Interviewer: The target is a 2'-5' RNA ligase from Lentisphaerota: MEELIESPAYIVLDIPSPMAEWIKLVRQRFDEERSRLPAEITLTGSCGTGLISKGQSLREISALLDEAVKKIEPFSAEFGDVQRFENTDIYFLDVKDPEPFRNAHRIISESGIRFEPSPYPYRPHCTLKLRKPPKSVEEFFELFFLQAPKEPFTLNLLSVYSLPGPDSCELLYKSELGRS

The starting nanobody, numbered sequentially like the target, is: EVQLQASGGGLVQAGGSLRLSCAASGRISSDEIMAWFRQAPGKEREFVTAIRWGSGKISYTDSVKGRFTISRDNAKNTVYLEMNSLKPEDTAVYYCATIRLSLRGASSLVSRFRYWGQGTQVTVSS

Backbone model:
Amino acid sequence: MEELIESPAYIVLDIPSPMAEWIKLVRQRFDEERSRLPAEITLTGSCGTGLISKGQSLREISALLDEAVKKIEPFSAEFGDVQRFENTDIYFLDVKDPEPFRNAHRIISESGIRFEPSPYPYRPHCTLKLRKPPKSVEEFFELFFLQAPKEPFTLNLLSVYSLPGPDSCELLYKSELGRS
Amino acid sequence: EVQLQASGGGLVQAGGSLRLSCAASGRISSDEIMAWFRQAPGKEREFVTAIRWGSGKISYTDSVKGRFTISRDNAKNTVYLEMNSLKPEDTAVYYCATIRLSLRGASSLVSRFRYWGQGTQVTVSS
């Protein structure tokens, strides 16, 4: 029997250097717990298409993913503003053009991998702060009005992560967009 | 050095309206944030609303959303706070402040907060 996914698992687009390092520095200031996690933009899990359903083999998921990513060309992206999900303490960077992300999300959602449902519409984003409100008004201003570097970055890698605990994250598989 | 002066306060009945002004003595850069705070007797100073000068991005505290509107006049280096449907809970001294924030590459975040001393009294009678 192949290894089955038994922890929460999700799919992301990897943020490349040097933007990834900038994200980790921001997280180190505002959410130290998240600063140890990879810099990524959500594709499944929290919104749109939910977590990968338990009981699927990693081998099967990886094969389906590899076929799906052939349909997704690498693309250029830029961050937009910091936003907050309404009625939460979740702060994130928006993206300027969501359309390539929506296309990637749709293709992965239709890949044959089984996903849990999500009640939230898909919104591509990079989470900066998750669990606690800003400690002060000054910290709130520093975070909410933060401007990301304007330089575009290329998204060409997709990763499957599991989250076996609140502070841990395991890379299960990585796939390159566009090429076979 | 930029100095800020808030004005336009007064006494109004509940449900009434006031418009506050905050004039800057000099130019406001595009990366500055202009903010309104308030302090009621015996309470800590609290954030009310802010606008980033260049982009116009706005934040409101939840208790004033839908009732208060912040706006800016770039030519006059002035922000306004239009307060409608005022409640006794809005009674406070209102302050205007600037904040400039920067993030530099792999270096640390740098923040600079500026407040000016005097505010303008808003009193809402029941």
């Amino acid at each position: 029997m192949e290894e089955l996914i038994e922890s929460p698992a999700y799919i992301v687009l990897d943020i490349p250097s040097p933007m990834a390092e900038w994200i980790k520095l921001v997280r180190q200031r505002f959410d130290e717990e998240r600063s140890r996690l990879p810099a990524e933009i959500t594709l499944t899990g929290s919104c749109g298409t939910g977590l990968i359903s338990k009981g699927q083999s990693l081998r099967e998921i990886s094969a389906l993913l590899d076929e799906a990513v052939k349909k997704i060309e690498p693309f250029s992206a830029e961050f937009g503003d910091v936003q907050r999900f309404e009625n939460t303490d979740i702060y994130f960077l928006d993206v300027k053009d969501p359309e390539p992300f929506r296309n990637a999300h749709r293709i992965i959602s239709e890949s044959g991998i089984r996903f849990e449902p999500s009640p939230y519409p898909y919104r591509p984003h990079c989470t900066l702060k998750l669990r606690k409100p800003p400690k002060s008004v000054e910290e709130f201003f520093e975070l909410f009005f933060l401007q990301a570097p304007k330089e575009p970055f290329t998204l060409n890698l997709l990763s499957v992560y599991s989250l076996p605990g609140p502070d841990s994250c395991e890379l299960l598989y990585k796939s390159e967009l566009g090429r076979s | 050095e930029v100095q800020l002066q808030a004005s336009g306060g007064g006494l109004v009945q509940a449900g009434g309206s006031l418009r506050l002004s905050c004039a800057a003595s000099g130019r406001i850069s595009s990366d500055e944030i202009m903010a309104w705070f308030r302090q009621a007797p015996g309470k800590e100073r609290e954030f009310v609303t802010a606008i980033r000068w260049g982009s116009g991005k706005i934040s409101y505290t939840d208790s004033v959303k839908g009732r208060f509107t912040i706006s800016r006049d770039n030519a006059k280096n002035t922000v306004y706070l239009e307060m409608n449907s005022l409640k006794p809970e809005d009674t406070a001294v209102y302050y205007c402040a600037t904040i400039r924030l920067s993030l530099r590459g792999a270096s640390s975040l740098v923040s600079r907060f500026r407040y000016w001393g005097q505010g303008t009294q808003v009193t809402v009678s029941s």

Designer: All structures and binding outcomes discussed here are computed predictions, not measurements.

Interviewer: What do Ile33Val in the binder's CDR1 and Leu101Tyr in its CDR3 do?

Designer: Predicted affinity falls below that of the starting design. Originally, Ile33 rests against target Phe145, and Leu101 against target Phe141 and Glu142. The variant has no reliable pose, so the contacts cannot show which substitution is responsible.

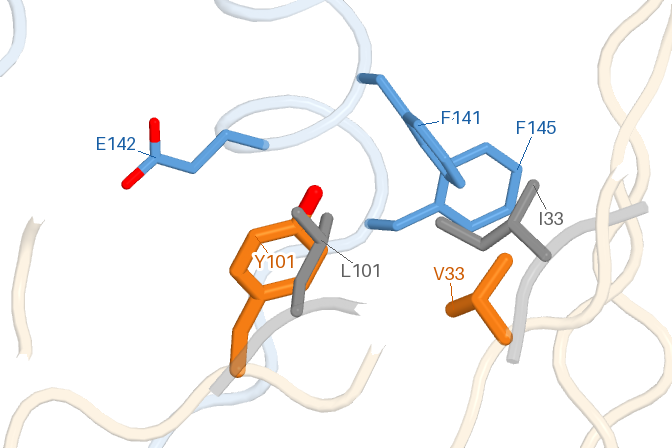
Ile33Val and Leu101Tyr, with old side chains gray, new ones orange, and target Phe141, Glu142 and Phe145 blue. Dashes in these pictures mark polar contacts in a single prediction; only those that persist from model to model count as bonds in the text.

Interviewer: What about pairing Leu101Tyr with Leu109Arg, also in CDR3?

Designer: Predicted affinity is about unchanged, and the start remains the best design so far. Tyr101 keeps leucine's partners, while Arg109 loses the packing against target Arg29 and Phe30. Tyrosine seems tolerable here, which casts suspicion on Ile33Val in the previous variant, though the present substitutions could offset each other.

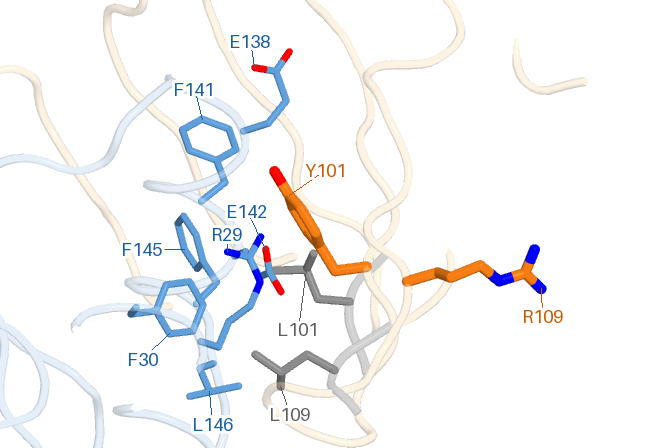
Leu101Tyr and Leu109Arg with target Arg29, Phe30, Phe141 and Glu142.

Interviewer: And Ala106Phe with Ser111Gln, in the same loop?

Designer: This scores about level with the start and is not kept. Ala106 only grazes target Leu25, whereas Phe106 packs against it and makes a backbone hydrogen bond to target Trp22. But Gln111 loses serine's hydrogen bond to target Glu142, so gain and loss may cancel.

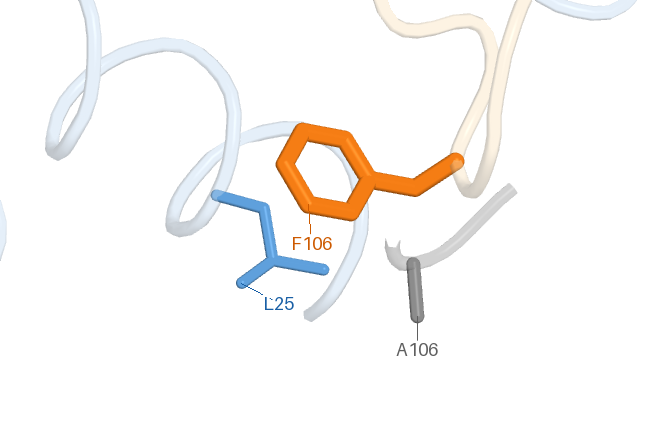
Ala106Phe beside target Leu25, with the old binder laid onto the new pose.

Interviewer: How does Ser59Lys in CDR2 fare with Leu103Ile in CDR3?

Designer: It scores far below the start. Ser59 lies against target Phe140 and Phe144, and Leu103 against target Leu146. A long, charged lysine may suit that aromatic surface poorly, but the variant cannot be placed with confidence, and neither substitution is isolated.

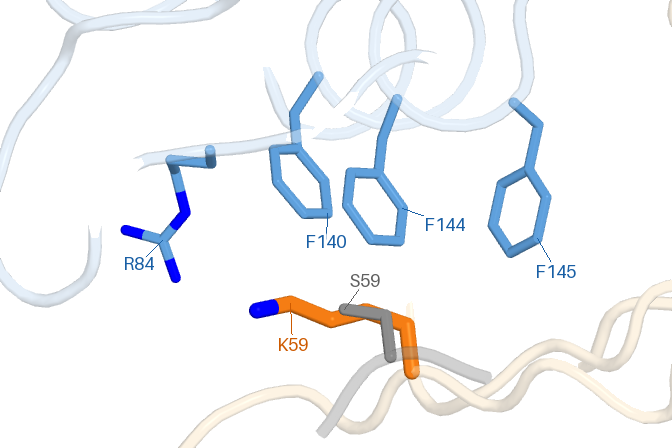
Ser59Lys with target Arg84, Phe140, Phe144 and Phe145.

Interviewer: What does Ala50Phe do by itself?

Designer: It is predicted to destabilize the complex greatly relative to the start. The methyl group of Ala50, in CDR2, fits against target Phe141 and Phe145. No dependable pose emerges with phenylalanine, probably because there is no room for another ring.

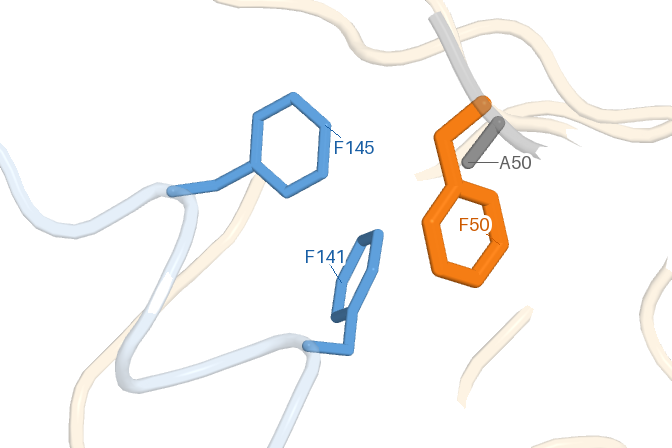
Ala50Phe with target Phe141 and Phe145.

Interviewer: What happens with Arg52Asn in CDR2 and Leu101Arg?

Designer: Predicted affinity is lower than the start's. Arg52 packs against target Phe145 and hydrogen-bonds to its backbone, while the shorter asparagine keeps only the packing. Arg101 now bonds to that backbone, but leaves target Phe141 and Glu142. Binder Phe37 also loses target Phe141, so replacing the hydrogen bond apparently does not make up for the lost packing.

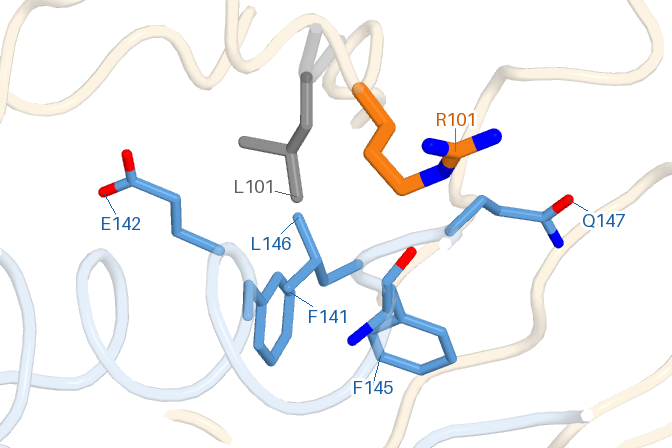
Leu101Arg with target Phe141, Glu142 and Phe145.

Interviewer: And Ile58Val in CDR2 with Leu101Phe?

Designer: The predicted effect is negative, so the start still stands. Ile58 only brushes target Phe144, and Leu101 sits against target Phe141 and Glu142. The variant's pose is uncertain, and with tyrosine seemingly tolerated at 101, bulk alone is not a convincing explanation.

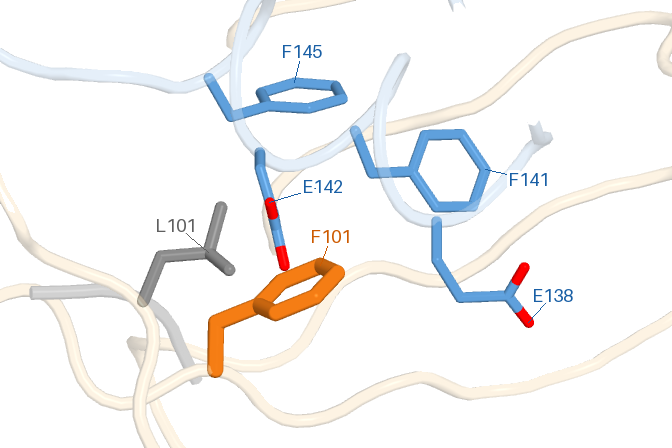
Leu101Phe with target Glu138, Phe141, Glu142 and Phe145.

Interviewer: What comes of Leu101Ile with Leu109Ile?

Designer: Predicted affinity rises, making this the best design so far, and both substitutions carry forward. Ile101 keeps target Phe141 but releases Glu142. Ile109 retains target Phe30, adds Glu142 and Leu146, and makes a backbone hydrogen bond to Arg29. Branching nearer the backbone may seat the loop better while keeping it hydrophobic, though the credit belongs to the pair.

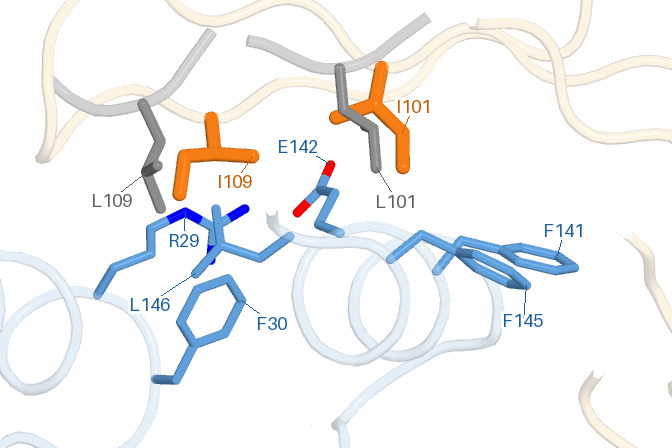
Leu101Ile and Leu109Ile with target Arg29, Phe30, Phe141, Glu142 and Leu146.

Interviewer: From there, what about Ser59Ile with Phe113Trp in CDR3?

Designer: That scores below the best design so far. Ile59 extends serine's contact with target Phe144 to Phe140 and Phe145, while Trp113 keeps target Phe141 but loses Glu138. Binder Ile99 also leaves target Phe141, and binder Ile109 loses its hydrogen bond. The larger side chains may be nudging CDR3 out of place.

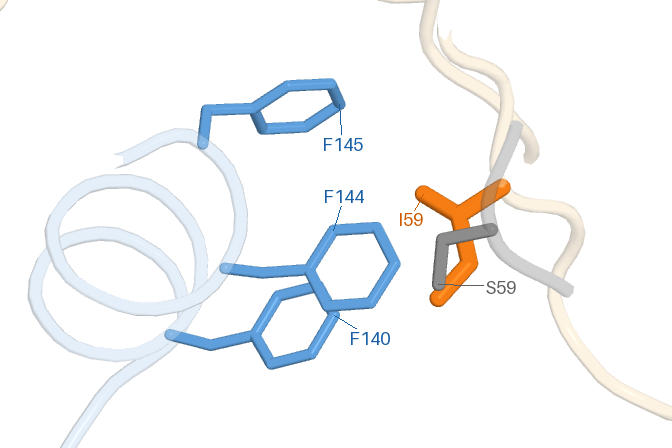
Ser59Ile with target Phe140, Phe144 and Phe145.

Interviewer: What does Ser107Thr in CDR3 do alone?

Designer: Its predicted effect is positive, and it joins the best design so far. Serine only skims target Leu25, whereas threonine packs against target Val26. The added methyl group plausibly suits this hydrophobic spot, even though binder Ile109 loses touch with target Phe30.

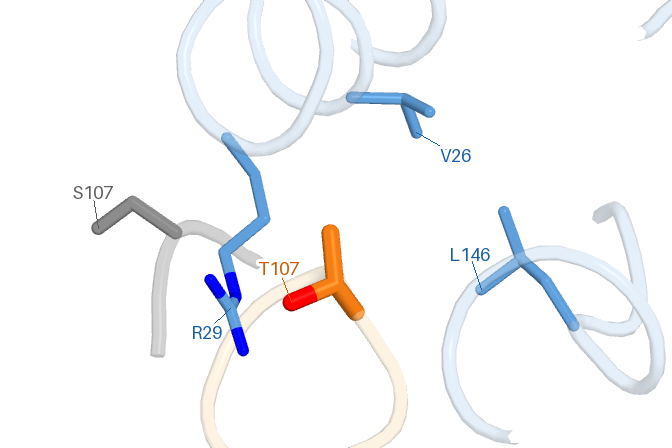
Ser107Thr with target Val26, Arg29 and Leu146, the old binder laid onto the new pose.

Interviewer: How about Arg52Trp with Phe113His?

Designer: Predicted affinity falls far below that of the best design so far. Trp52 still touches target Phe145 but lacks arginine's bond to its backbone. Phe113 covers target Val137, Glu138 and Phe141, while the smaller, more polar histidine finds no lasting contact. Either loss could matter.

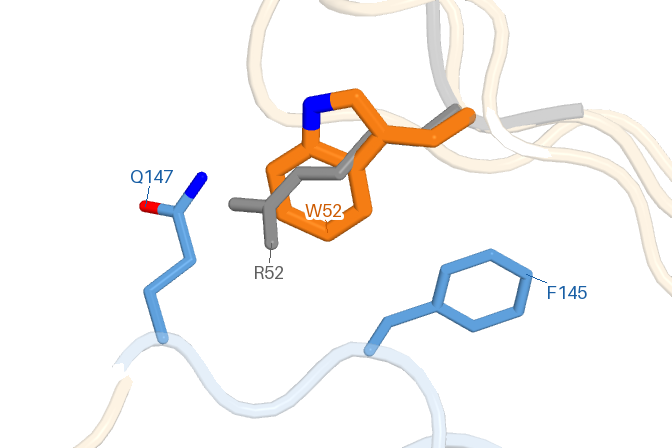
Arg52Trp with target Phe145 and Gln147.

Interviewer: And Ile33Pro with Ala50Leu?

Designer: The pair is predicted to destabilize the complex severely. In the best design so far, Ile33 meets target Phe141 and Phe145, and Ala50 meets Phe145. The variant has no trustworthy pose. Leucine may crowd position 50, as phenylalanine seems to, and proline may distort CDR1.

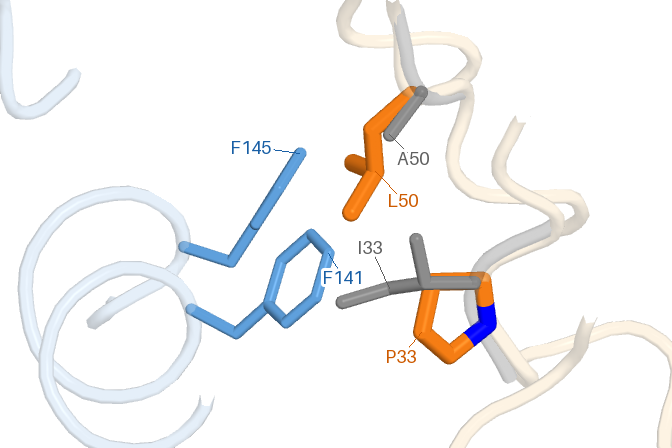
Ile33Pro and Ala50Leu with target Phe141 and Phe145, the variant laid onto the earlier design's pose.

Interviewer: What follows from Arg52Ser with Ser108Phe in CDR3?

Designer: Predicted affinity is lower than for the best design so far. Ser108 hardly reaches target Glu142 and Leu146, while Phe108 settles against target Val26, Arg29 and Phe30. However, Ser52 lacks the hydrogen bond to the backbone of target Phe145. In the binder's framework, Phe37 loses target Phe141 and Asp62 loses its bond to target Asn87. These losses seem to outweigh the added packing.

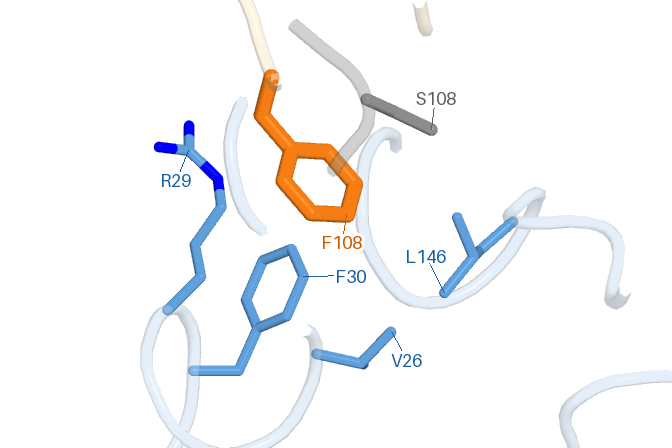
Ser108Phe with target Val26, Arg29, Phe30 and Leu146, the old binder laid onto the new pose.

Interviewer: What about Arg112Met alone, in CDR3?

Designer: It scores far below the best design so far. The contacts do not explain this, since Arg112 has no consistent target partner and the variant cannot be placed reliably. Perhaps arginine supports the loop's shape or complements the target's acidic residues from a distance.

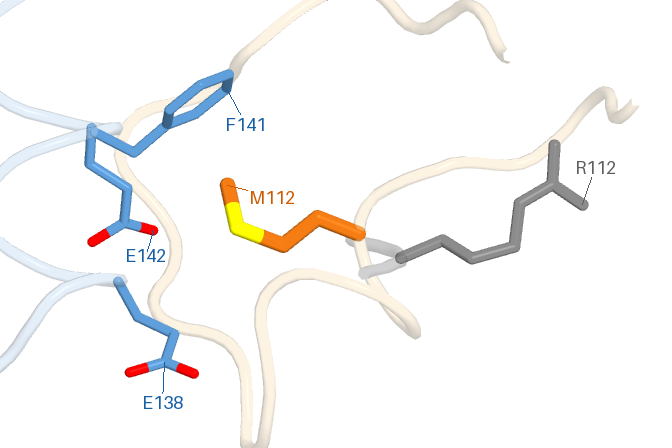
Arg112Met with target Glu138, Phe141 and Glu142.

Interviewer: How do Arg52Met and Ser59Met fare together?

Designer: The predicted effect is strongly negative against the best design so far. Met59 reaches target Arg84 and Phe140 as well as serine's partner, Phe144. Met52 stays against target Phe145 but cannot donate a side-chain hydrogen bond to its backbone. Every replacement of Arg52 loses that bond and scores lower, which suggests it matters, although each comes with another substitution.

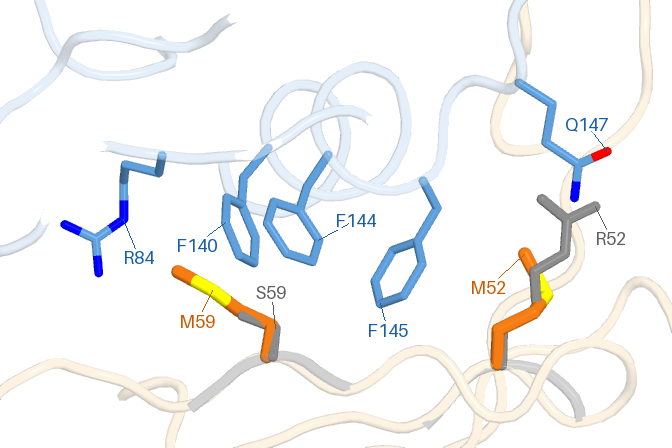
Arg52Met and Ser59Met with target Arg84, Phe140, Phe144 and Phe145.

Interviewer: And Ile33Arg with Ile58Pro?

Designer: Predicted affinity falls steeply from the best design so far, and no convincing pose emerges. Arginine would put a charge where Ile33 meets target Phe141 and Phe145. Ile58 has little contact with target Phe144, but proline could disturb the backbone between binder Lys57 and Ser59. Either explanation is plausible.

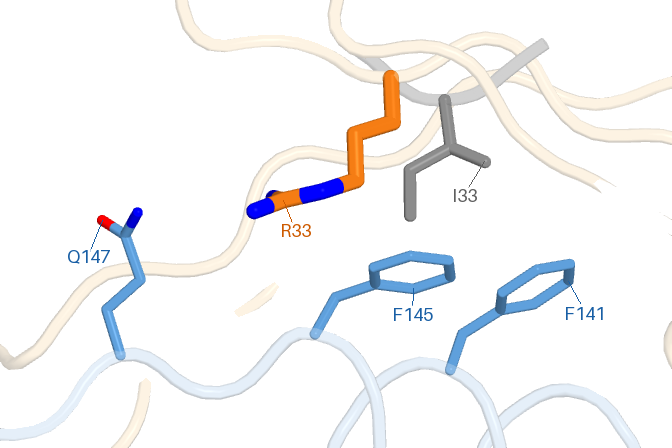
Ile33Arg with target Phe141, Phe145 and Gln147.

Interviewer: What do Ser108Pro and Arg114Asp, both in CDR3, do?

Designer: They are predicted to stabilize the complex relative to the best design so far, and both are kept. Pro108 turns serine's glancing contact into packing against target Phe30, Glu142 and Leu146, although binder Thr107 leaves target Val26. Its ring may also stiffen the loop. Position 114 has no stable target contact before or after, but its charge reversal could still contribute.

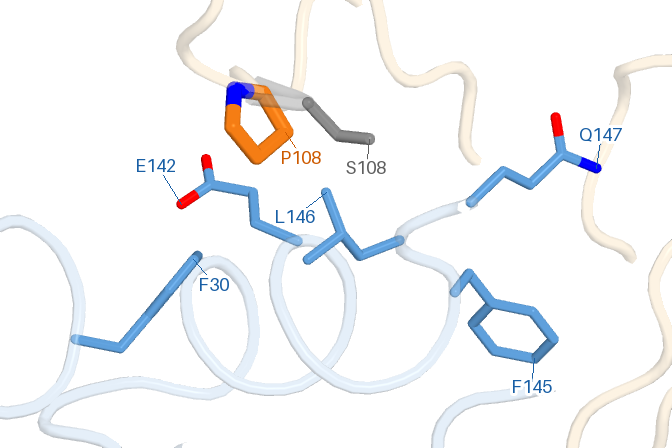
Ser108Pro with target Phe30, Glu142 and Leu146.

Interviewer: Which design is best overall?

Designer: That one, carrying Leu101Ile, Ser107Thr, Ser108Pro, Leu109Ile and Arg114Asp. Its predicted affinity is far higher than the start's, and its interface is modelled confidently. The sequence is: EVQLQASGGGLVQAGGSLRLSCAASGRISSDEIMAWFRQAPGKEREFVTAIRWGSGKISYTDSVKGRFTISRDNAKNTVYLEMNSLKPEDTAVYYCATIRISLRGATPIVSRFDYWGQGTQVTVSS

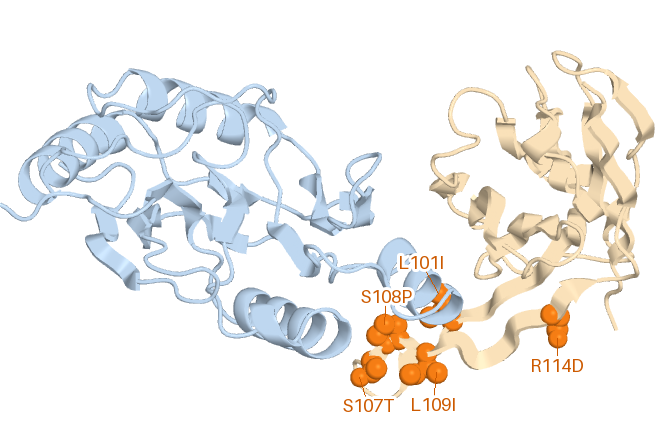
The final complex, with the target pale blue, the binder pale orange and side chains that differ from the start as orange spheres.

Interviewer: So what does this target want from a binder?

Designer: The predictions favor closely fitted hydrophobic side chains around the target helix bearing Phe140, Phe141, Phe144 and Phe145. The binder supplies aliphatic Ile33, Ile99 and Ile101, aromatic Phe37, Phe47 and Phe113, and small Ala50 and Ser59.

Polar contacts frame that core. Binder Arg52 hydrogen-bonds to the target backbone at Phe145, and binder Lys57 does so at Val82 and Phe144. Binder Asp62 and Lys65 form salt bridges with target Arg84 and Glu86, respectively.

The predicted gains all come from CDR3, where the favored choices are compact: threonine at 107, the isoleucine pair at 101 and 109, and proline at 108 together with aspartate at 114. Only threonine's benefit is isolated, and in the final complex it rests against target Arg29.

The predictions most clearly disfavor bulk at 50 and methionine in place of Arg112. Paired substitutions also argue against replacing Ile33, Arg52 or Phe113, or enlarging Ser59. Extra packing is generally not favored when it costs the contacts already holding target Phe141 and Phe145.